Nanobody design against a Clostridium thioredoxin domain protein

The target is a thioredoxin domain-containing protein from Clostridium sp., possibly just one domain of it. The site covers one face of a helix, a neighbouring strand and the loop between them. The binder is a 122-residue nanobody (VHH). All structures and binding outcomes here are computer predictions, not measurements.

Target sequence: MNKIVLITTKGCQGCHIMHCNIEQALENTKKKIEYVVKDIKYLTKDEKSKLNVSDFPTTLLYKDDKLTRQEVGTRPYIVIVRWFDIDFK

Starting nanobody: QVQLQESGGGLVQAGGSLRLSCAASGNIDSILLAGWYRQAPGKERELVAGITYAGRTKYADSVKGRFTISRDNAKNTVYLQMNSLKPEDTAVYYCAVSQTYYSGKKQSYDYWGQGTQVTVSS

A model of the two together, with the target as the first chain:
Amino acid sequence: MNKIVLITTKGCQGCHIMHCNIEQALENTKKKIEYVVKDIKYLTKDEKSKLNVSDFPTTLLYKDDKLTRQEVGTRPYIVIVRWFDIDFK
Amino acid sequence: QVQLQESGGGLVQAGGSLRLSCAASGNIDSILLAGWYRQAPGKERELVAGITYAGRTKYADSVKGRFTISRDNAKNTVYLQMNSLKPEDTAVYYCAVSQTYYSGKKQSYDYWGQGTQVTVSS
Repeated sequence: MNKIVLITTKGCQGCHIMHCNIEQALENTKKKIEYVVKDIKYLTKDEKSKLNVSDFPTTLLYKDDKLTRQEVGTRPYIVIVRWFDIDFK
Repeated sequence: QVQLQESGGGLVQAGGSLRLSCAASGNIDSILLAGWYRQAPGKERELVAGITYAGRTKYADSVKGRFTISRDNAKNTVYLQMNSLKPEDTAVYYCAVSQTYYSGKKQSYDYWGQGTQVTVSS
């Protein structure tokens, strides 16, 4: 199971940018990927403690429920596609 | 949970216009895909229009050029502007949203509204 999660907060302009860039990356891959967005306020206490999210946006990649990548900030869609190629082989 | 409330349906003469609204409430900042479906009596429910968070749109061929889907992320509201209405557009119109987007798979919708009737008289 290939999954990308975007962690956001209210009023985050970079989160909007990263939303759009992730959508574009998903349009430019043949891999089957689940995409979910979560505001920080909806993370469980366990998720917050394990992930140590301190800045926004934060992007998480999971392969078979195992965290493979955690990145802060925005990236162009081509960088995100490269993440898919590396983490979702 | 996300709750959806449609509004804006009604009776209109052919050639007229209606604007449907779908207000989403609850845990709503994660809506990645929204759409409008319709179902006429005795027919299968069909996609009318869809829109992604980034604003990418899709339309049924039967409504292209006449209907416009849009969304206002600040209000968590999805709209369907219906122009040049025809009797064939008569149906119950349903709003649908998903909090998950799947690349490489047919999309499914997590939440559905109750529907709003649109009736177009000749």

Numbering runs sequentially along each chain, without an antibody scheme. At the start, the nanobody's CDR2 meets target helix residues H16, H19, C20 and E23. CDR3 lies along the target strand at I33 to V36 and reaches helix residues L26 and E27, while CDR1 sits near V37, D39 and Y42. Each step mutates the current lead, initially the starting nanobody, and is compared with it. Mutations always refer to the nanobody.

Step 1. With N27I + S30V + T52Y, predicted affinity falls sharply. The variant has no reliable modelled placement. In the current lead, CDR1's N27 rests against target Y42, S30 grazes target V37, and CDR2's T52 hydrogen-bonds to target E23. A tyrosine may be too large to serve as threonine's replacement there, though the three effects cannot be separated.

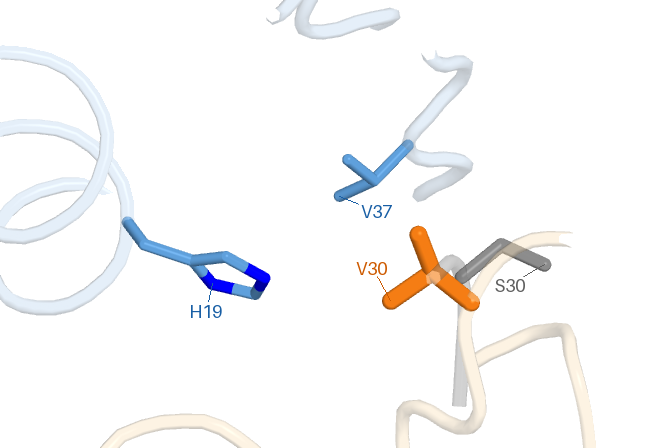
S30V near target H19 and V37, with the old side chain in gray, the new one in orange and target residues in blue. In every panel, a dashed line is a polar contact in that particular model; the text counts only contacts that most of the models share.

Step 2. D29E + Y53E + K105R is a far poorer predicted binder. Its position on the target is uncertain. CDR2's Y53 normally lies against target H16 and H19 and hydrogen-bonds to H16. Glutamate removes that ring and brings negative charge near target E23, a plausible liability. D29E keeps an acid where the nanobody already faces target D39, and K105 has no stable contact to lose.

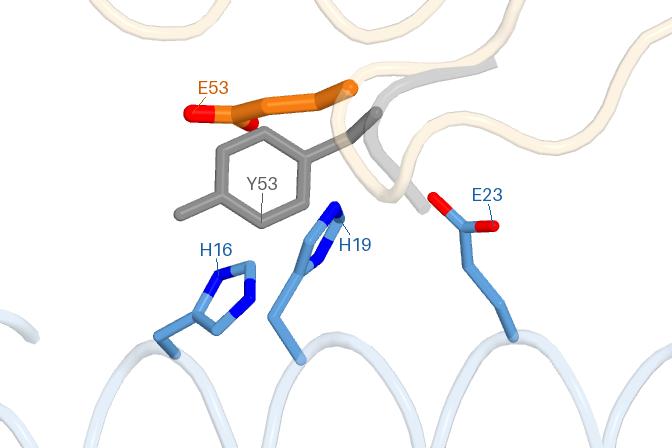
Y53E with target H16, H19 and E23.

Step 3. A54K + Y102M is predicted to diminish binding greatly. K54 in CDR2 keeps alanine's contact with target C20 and its backbone hydrogen bond to target E23, but forms no salt bridge. M102 in CDR3 touches target E34 as the tyrosine did. Nanobody L32 and T100 both lose target V36, suggesting that the fit along the strand is disturbed.

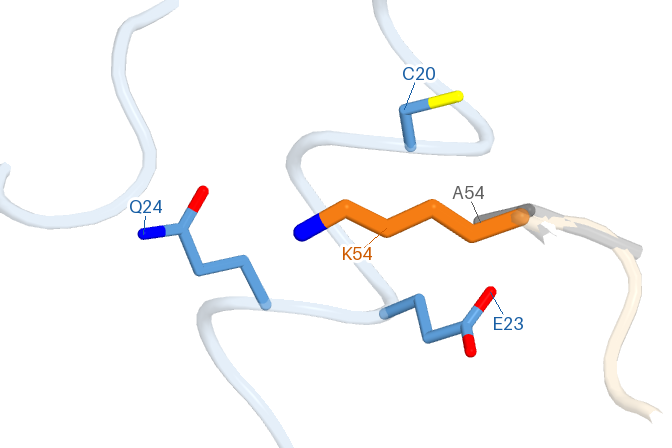
A54K with target C20, E23 and Q24.

Step 4. For D29E + Y53N + R56M, predicted affinity decreases steeply. E29 gains a salt bridge with target K41, and M56 settles against target E23 and E27, which the arginine only brushed. The shorter N53, however, retains only target H19, losing H16 and the backbone hydrogen bond to E23. Those losses probably outweigh the gains.

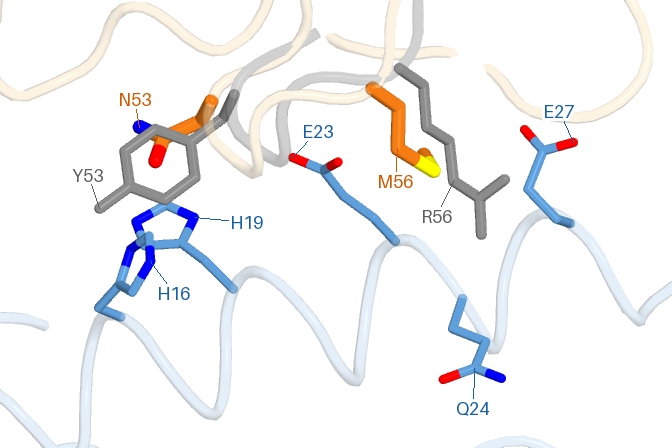
Y53N and R56M with target H16, H19, E23, Q24 and E27.

Step 5. S30T + L32G makes a much poorer predicted binder. L32 in CDR1 covers target Y35, V36 and V37, a largely hydrophobic patch that suits leucine. Neither G32 nor T30 keeps a stable contact. Nanobody Y53 also loses its hydrogen bond to target H16, and T100 leaves target V36, so the leucine may help seat the other loops.

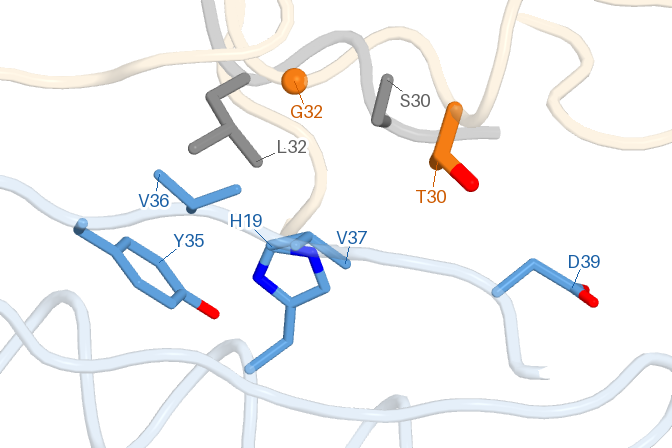
L32G and S30T with target H19, Y35, V36, V37 and D39.

Step 6. Predicted affinity falls with R56S + Y102L. R56 in CDR2 lightly touches target E23, Q24 and E27, whereas serine only skims E27. L102 takes over the tyrosine's contact with target E34. A positive charge disappears from beside an acidic surface, but the contacts change too little to explain the result.

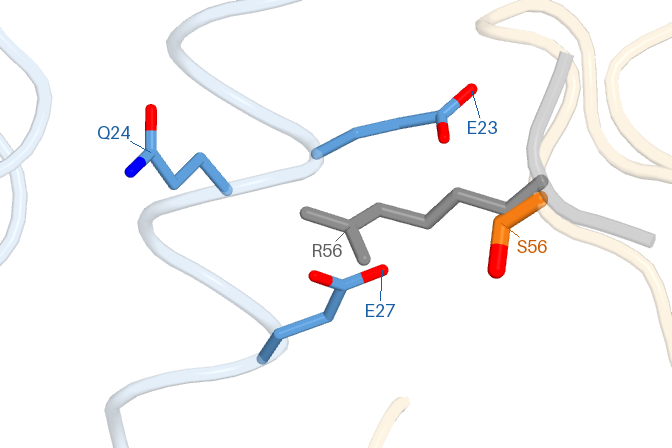
R56S with target E23, Q24 and E27.

Step 7. T52F + Y53N + Y101W is predicted to diminish binding severely. No dependable complex emerges. In the current lead, CDR3's Y101 sits between target L26 and Y35, hydrogen-bonds to E27 and pairs its backbone with that of Y35. Tryptophan may be too bulky for this space, but the CDR2 mutations also remove the T52 hydroxyl and the Y53 ring.

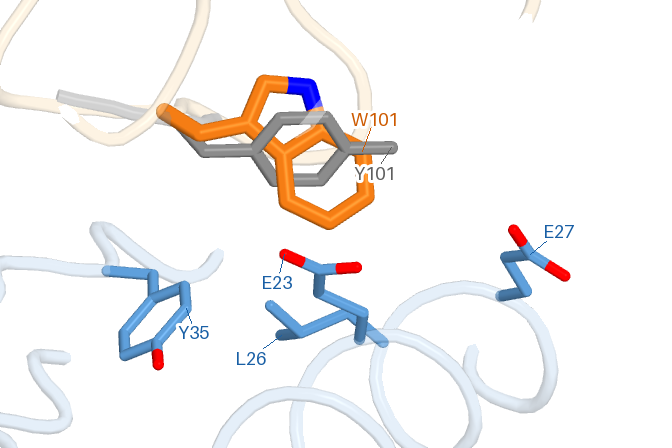
Y101W with target E23, L26, E27 and Y35.

Step 8. With G26T + A54F + Y101D, predicted affinity decreases greatly. The nanobody finds no convincing placement. Its G26 has no stable target contact, but A54 sits close against target C20, where a ring may not fit. Aspartate at 101 would put a negative charge beside target L26, Y35 and acidic E27, an unsuitable setting for it.

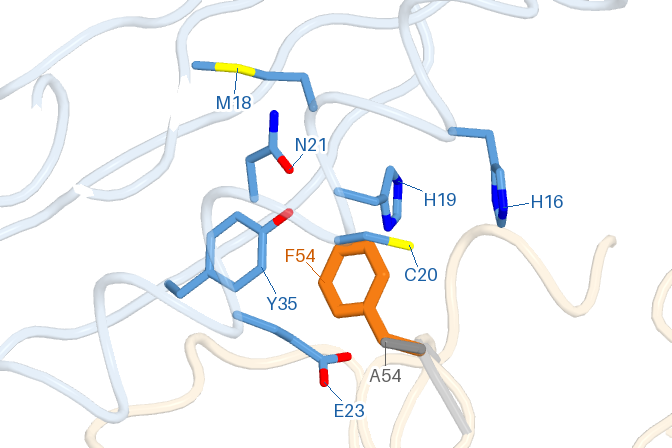
A54F, with the variant laid onto the earlier design's pose, among target H16, M18, H19, C20, N21, E23 and Y35.

Step 9. L32R + Y101I is a far poorer predicted binder. R32 touches target V37 but gives up Y35 and V36. I101 keeps its backbone pairing and contact with target Y35 and touches E23, yet loses L26 and E27. Backbone pairing alone appears insufficient when the side chains cover less of the hydrophobic surface.

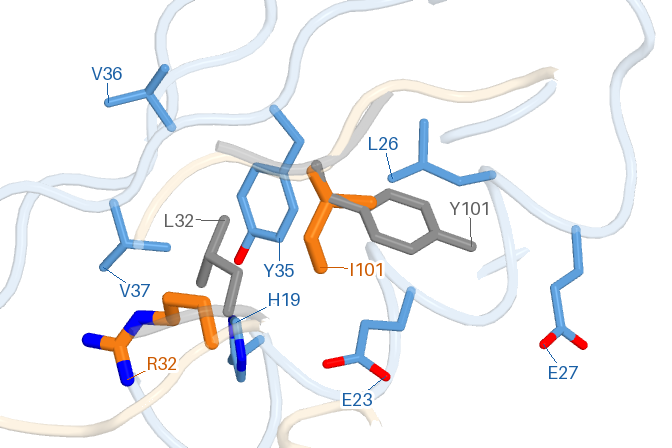
Y101I and L32R with target H19, E23, L26, E27, Y35, V36 and V37.

Step 10. S30Y + Y53F + R56S sends predicted affinity sharply down. F53 still lies against target H16 and H19, but the hydrogen bonds to H16 and E23 are gone. Y30 presses on target V37 while nanobody L32 and T100 lose V36, and S56 only grazes target E27. The missing hydroxyl at 53 and the added bulk at 30 are both plausible causes.

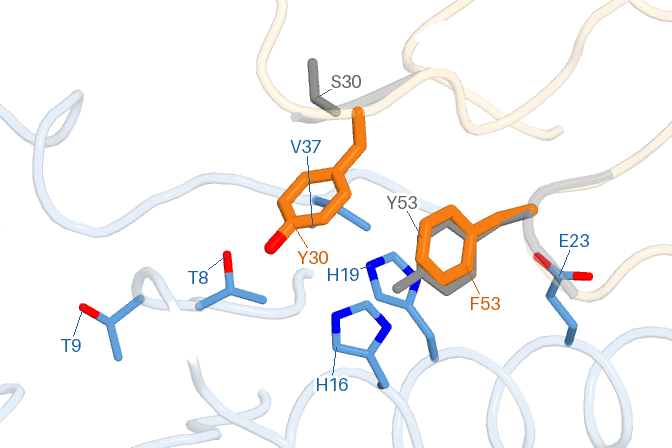
Y53F and S30Y with target T8, T9, H16, H19, E23 and V37.

Step 11. D29F + Q99R + S103A is predicted to boost binding. F29 removes the like-charge pairing with target D39 and rests against target Y42. A103 in CDR3 gives up serine's hydrogen bonds to the backbone of target K31 and I33, but keeps its own backbone pairing with I33 and nestles against L26 and I33. R99, like the glutamine, only brushes target Y35 and V36. Relieved repulsion and better nonpolar contact may both contribute. This variant becomes the current lead.

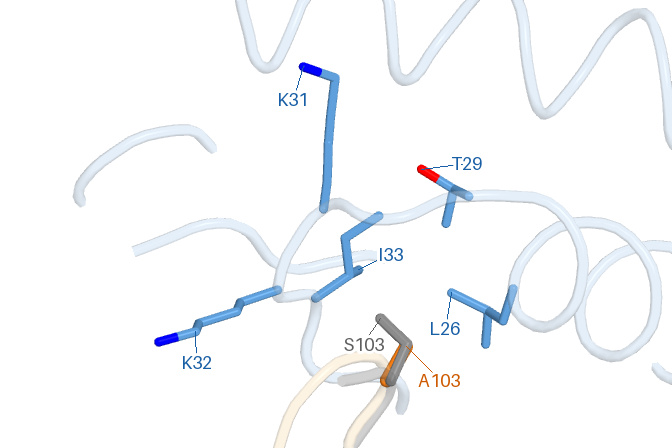
S103A with target L26, T29, K31, K32 and I33.

Step 12. Predicted affinity decreases sharply with T100V + A103I + G104W. V100 touches target E34 as well as V36, and W104 gains contact with target K32 and a hydrogen bond to the I33 backbone. But I103 shifts toward target L26 and E27, losing the backbone pairing with I33. The added bulk probably lifts this part of CDR3 off the strand.

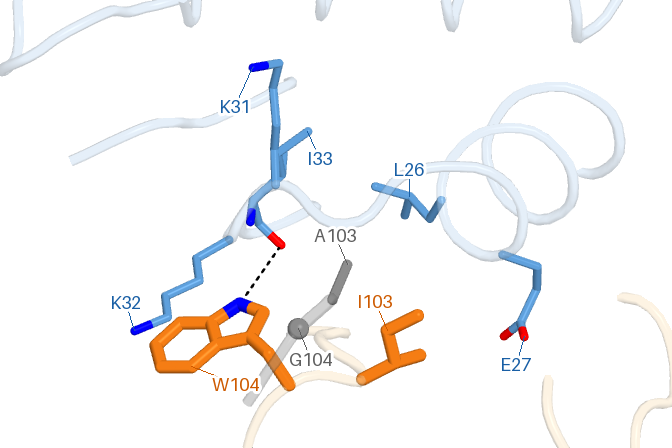
A103I and G104W with target L26, E27, K31, K32 and I33.

Step 13. With S30G + S108T, predicted affinity rises. G30 makes lighter contact with target V37 than serine did, and CDR3 position 108 has no stable contact before or after. Elsewhere, nanobody R56 gains a salt bridge with target E27, while Y53 loses a contact with target C20. Glycine may let CDR1 settle differently, though that effect is not isolated. Both mutations enter the current lead.

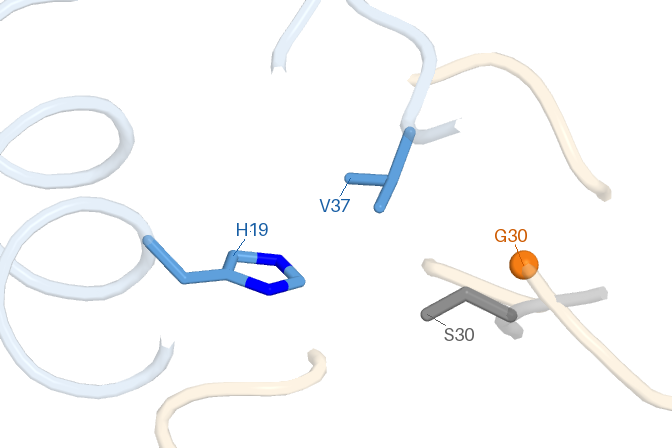
S30G with target H19 and V37.

Step 14. I28T + A34M leaves predicted affinity about the same. Neither CDR1 position holds a stable contact with the target, before or after, which fits the result. Nanobody R56 loses a salt bridge with target E23 at no evident cost. The current lead is unchanged.

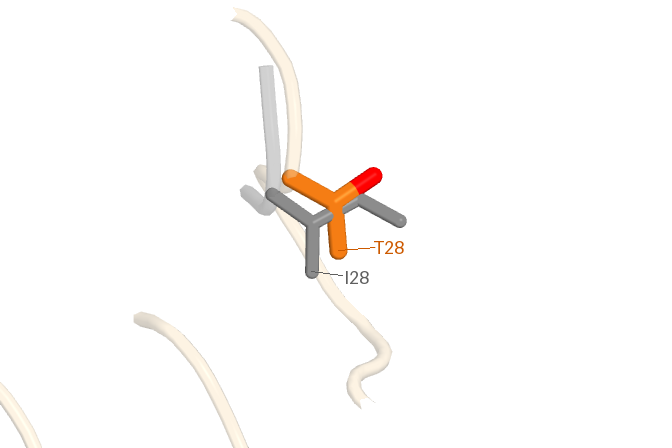
I28T, with no target residue close enough to be drawn.

Step 15. F29I + Y53I + Y101S is a much poorer predicted binder. F29, which by now lies along target V37, K38 and D39, gives way to an isoleucine touching Y42 instead. I53 keeps only target H19. S101 preserves the backbone pairing and contact with target Y35 but no longer reaches L26. Removing the three rings probably leaves too much of the site uncovered.

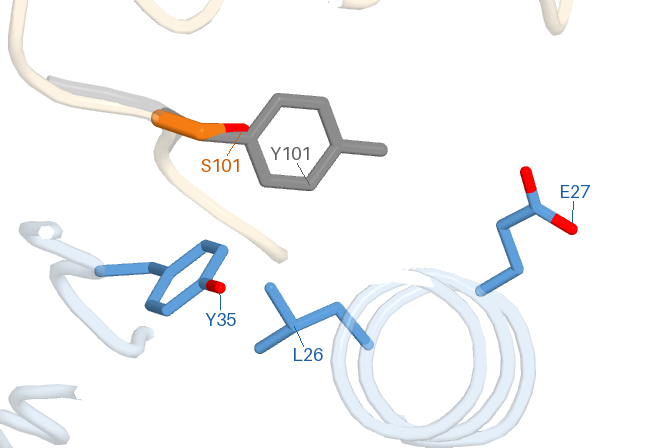
Y101S with target L26, E27 and Y35.

Step 16. Predicted affinity increases with L33V + A34M + Y102L. V33 and M34 in CDR1 make no stable target contact, and L102 meets target E34 as the tyrosine did. Nanobody A103 gains contact with target I33, while R56 loses its salt bridge with E23. The contacts do little to explain the gain. Y102L also appears in step 6, with the opposite outcome, so its effect may depend on context. All three mutations join the current lead.

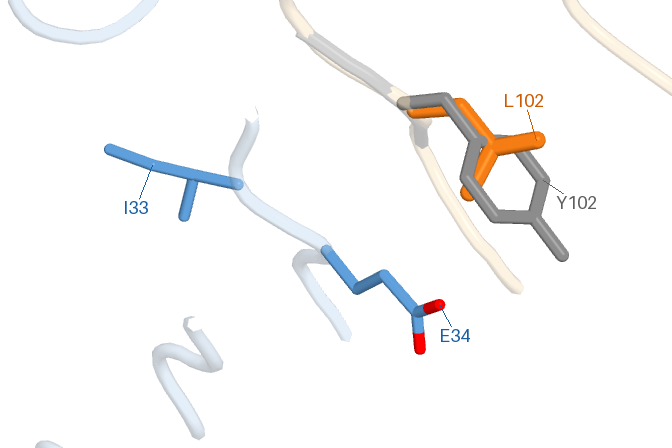
Y102L with target I33 and E34.

Step 17. Y101F + A103M + G104P is predicted to diminish binding greatly. The complex cannot be modelled with confidence. In the current lead, Y101 and A103 pair with the backbone of target Y35 and I33, and G104 skims target K31 and K32. A long methionine and a rigid proline could distort this CDR3 stretch, and their presence obscures any effect of losing the tyrosine hydroxyl.

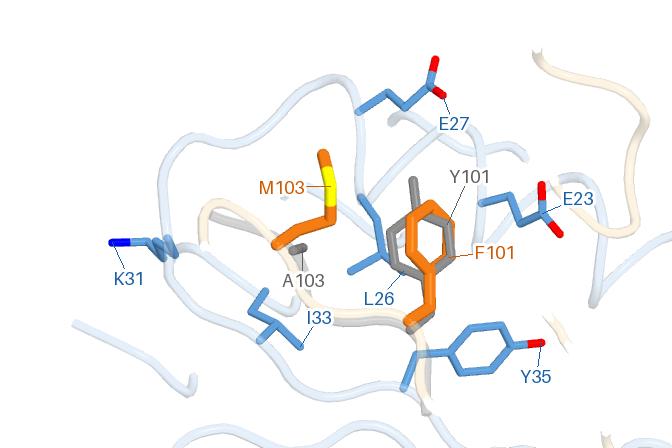
Y101F and A103M with target E23, L26, E27, K31, I33 and Y35.

Step 18. With R56N + Y101D + A103M, predicted affinity falls steeply. Again the placement is unreliable. Asparagine cannot form R56's salt bridge with target E27, aspartate at 101 adds negative charge near target E23 and E27, and methionine may crowd the space by target L26 and I33. Any of these could contribute.

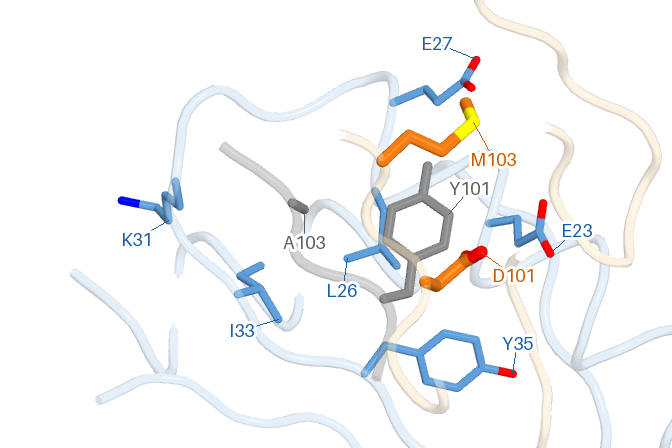
Y101D and A103M, with the variant laid onto the earlier design's pose, beside target E23, L26, E27, K31, I33 and Y35.

Step 19. R56S + K106E is about as good a predicted binder as the current lead. S56 hydrogen-bonds to target E27, replacing arginine's salt bridge and its contact with Q24. CDR3 position 106 has no stable contact either way. The salt bridge therefore seems replaceable in this background. Neither mutation is kept.

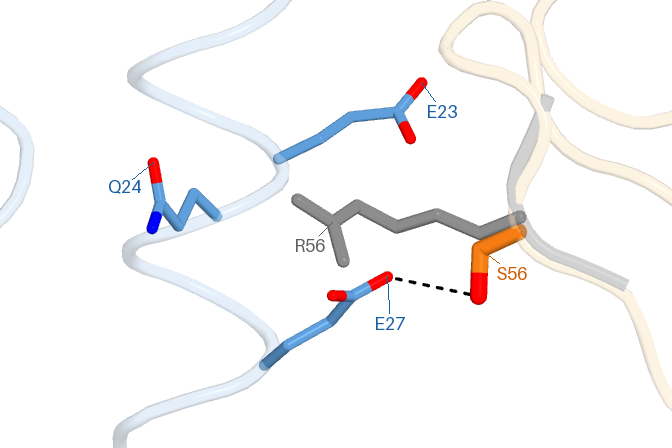
R56S with target E23, Q24 and E27.

The best design overall comes from step 16 and carries D29F + S30G + L33V + A34M + Q99R + Y102L + S103A + S108T. It is a far better predicted binder than the starting nanobody, and its interface is modelled with confidence.

Final nanobody: QVQLQESGGGLVQAGGSLRLSCAASGNIFGILVMGWYRQAPGKERELVAGITYAGRTKYADSVKGRFTISRDNAKNTVYLQMNSLKPEDTAVYYCAVSRTYLAGKKQTYDYWGQGTQVTVSS

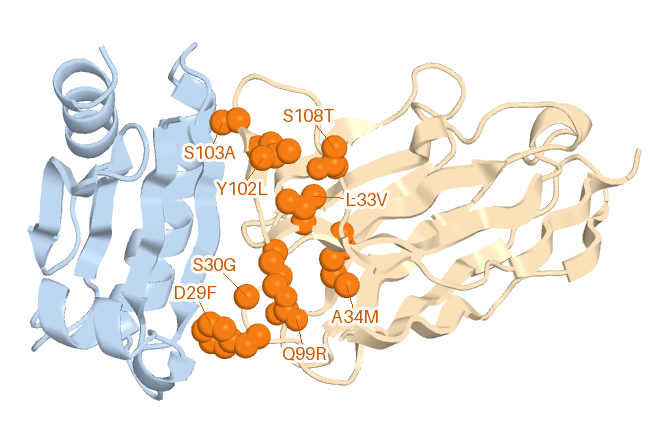
The whole final complex, with the target in pale blue, the nanobody in pale orange and side chains that differ from the start as orange spheres.

The predictions favor a binder that holds the target's helix and strand together, although the preferences are inferred from combined mutations. On the helix, they favor tyrosine at nanobody position 53 against target H16 and H19, with small T52 and A54 alongside, and all three hydrogen-bonding to target E23 through side chain or backbone. R56 suits acidic target E27, but serine can serve.

Along the strand, they favor backbone pairing from nanobody 101 and 103 to target Y35 and I33, with tyrosine at 101 reaching target L26 and a small alanine at 103. Nanobody T100, L102 and K105 meet target E34, the lysine through a salt bridge. In CDR1, the favored arrangement is leucine at 32 over target Y35 to V37, phenylalanine at 29 in place of an acid near target D39, and glycine at 30.

The changes to avoid are replacing Y53, Y101 or L32, especially with charged or much smaller residues, and adding bulk at nanobody positions 30, 52, 54, 103 or 104. In these models, new contacts elsewhere do not make up for disturbing that core.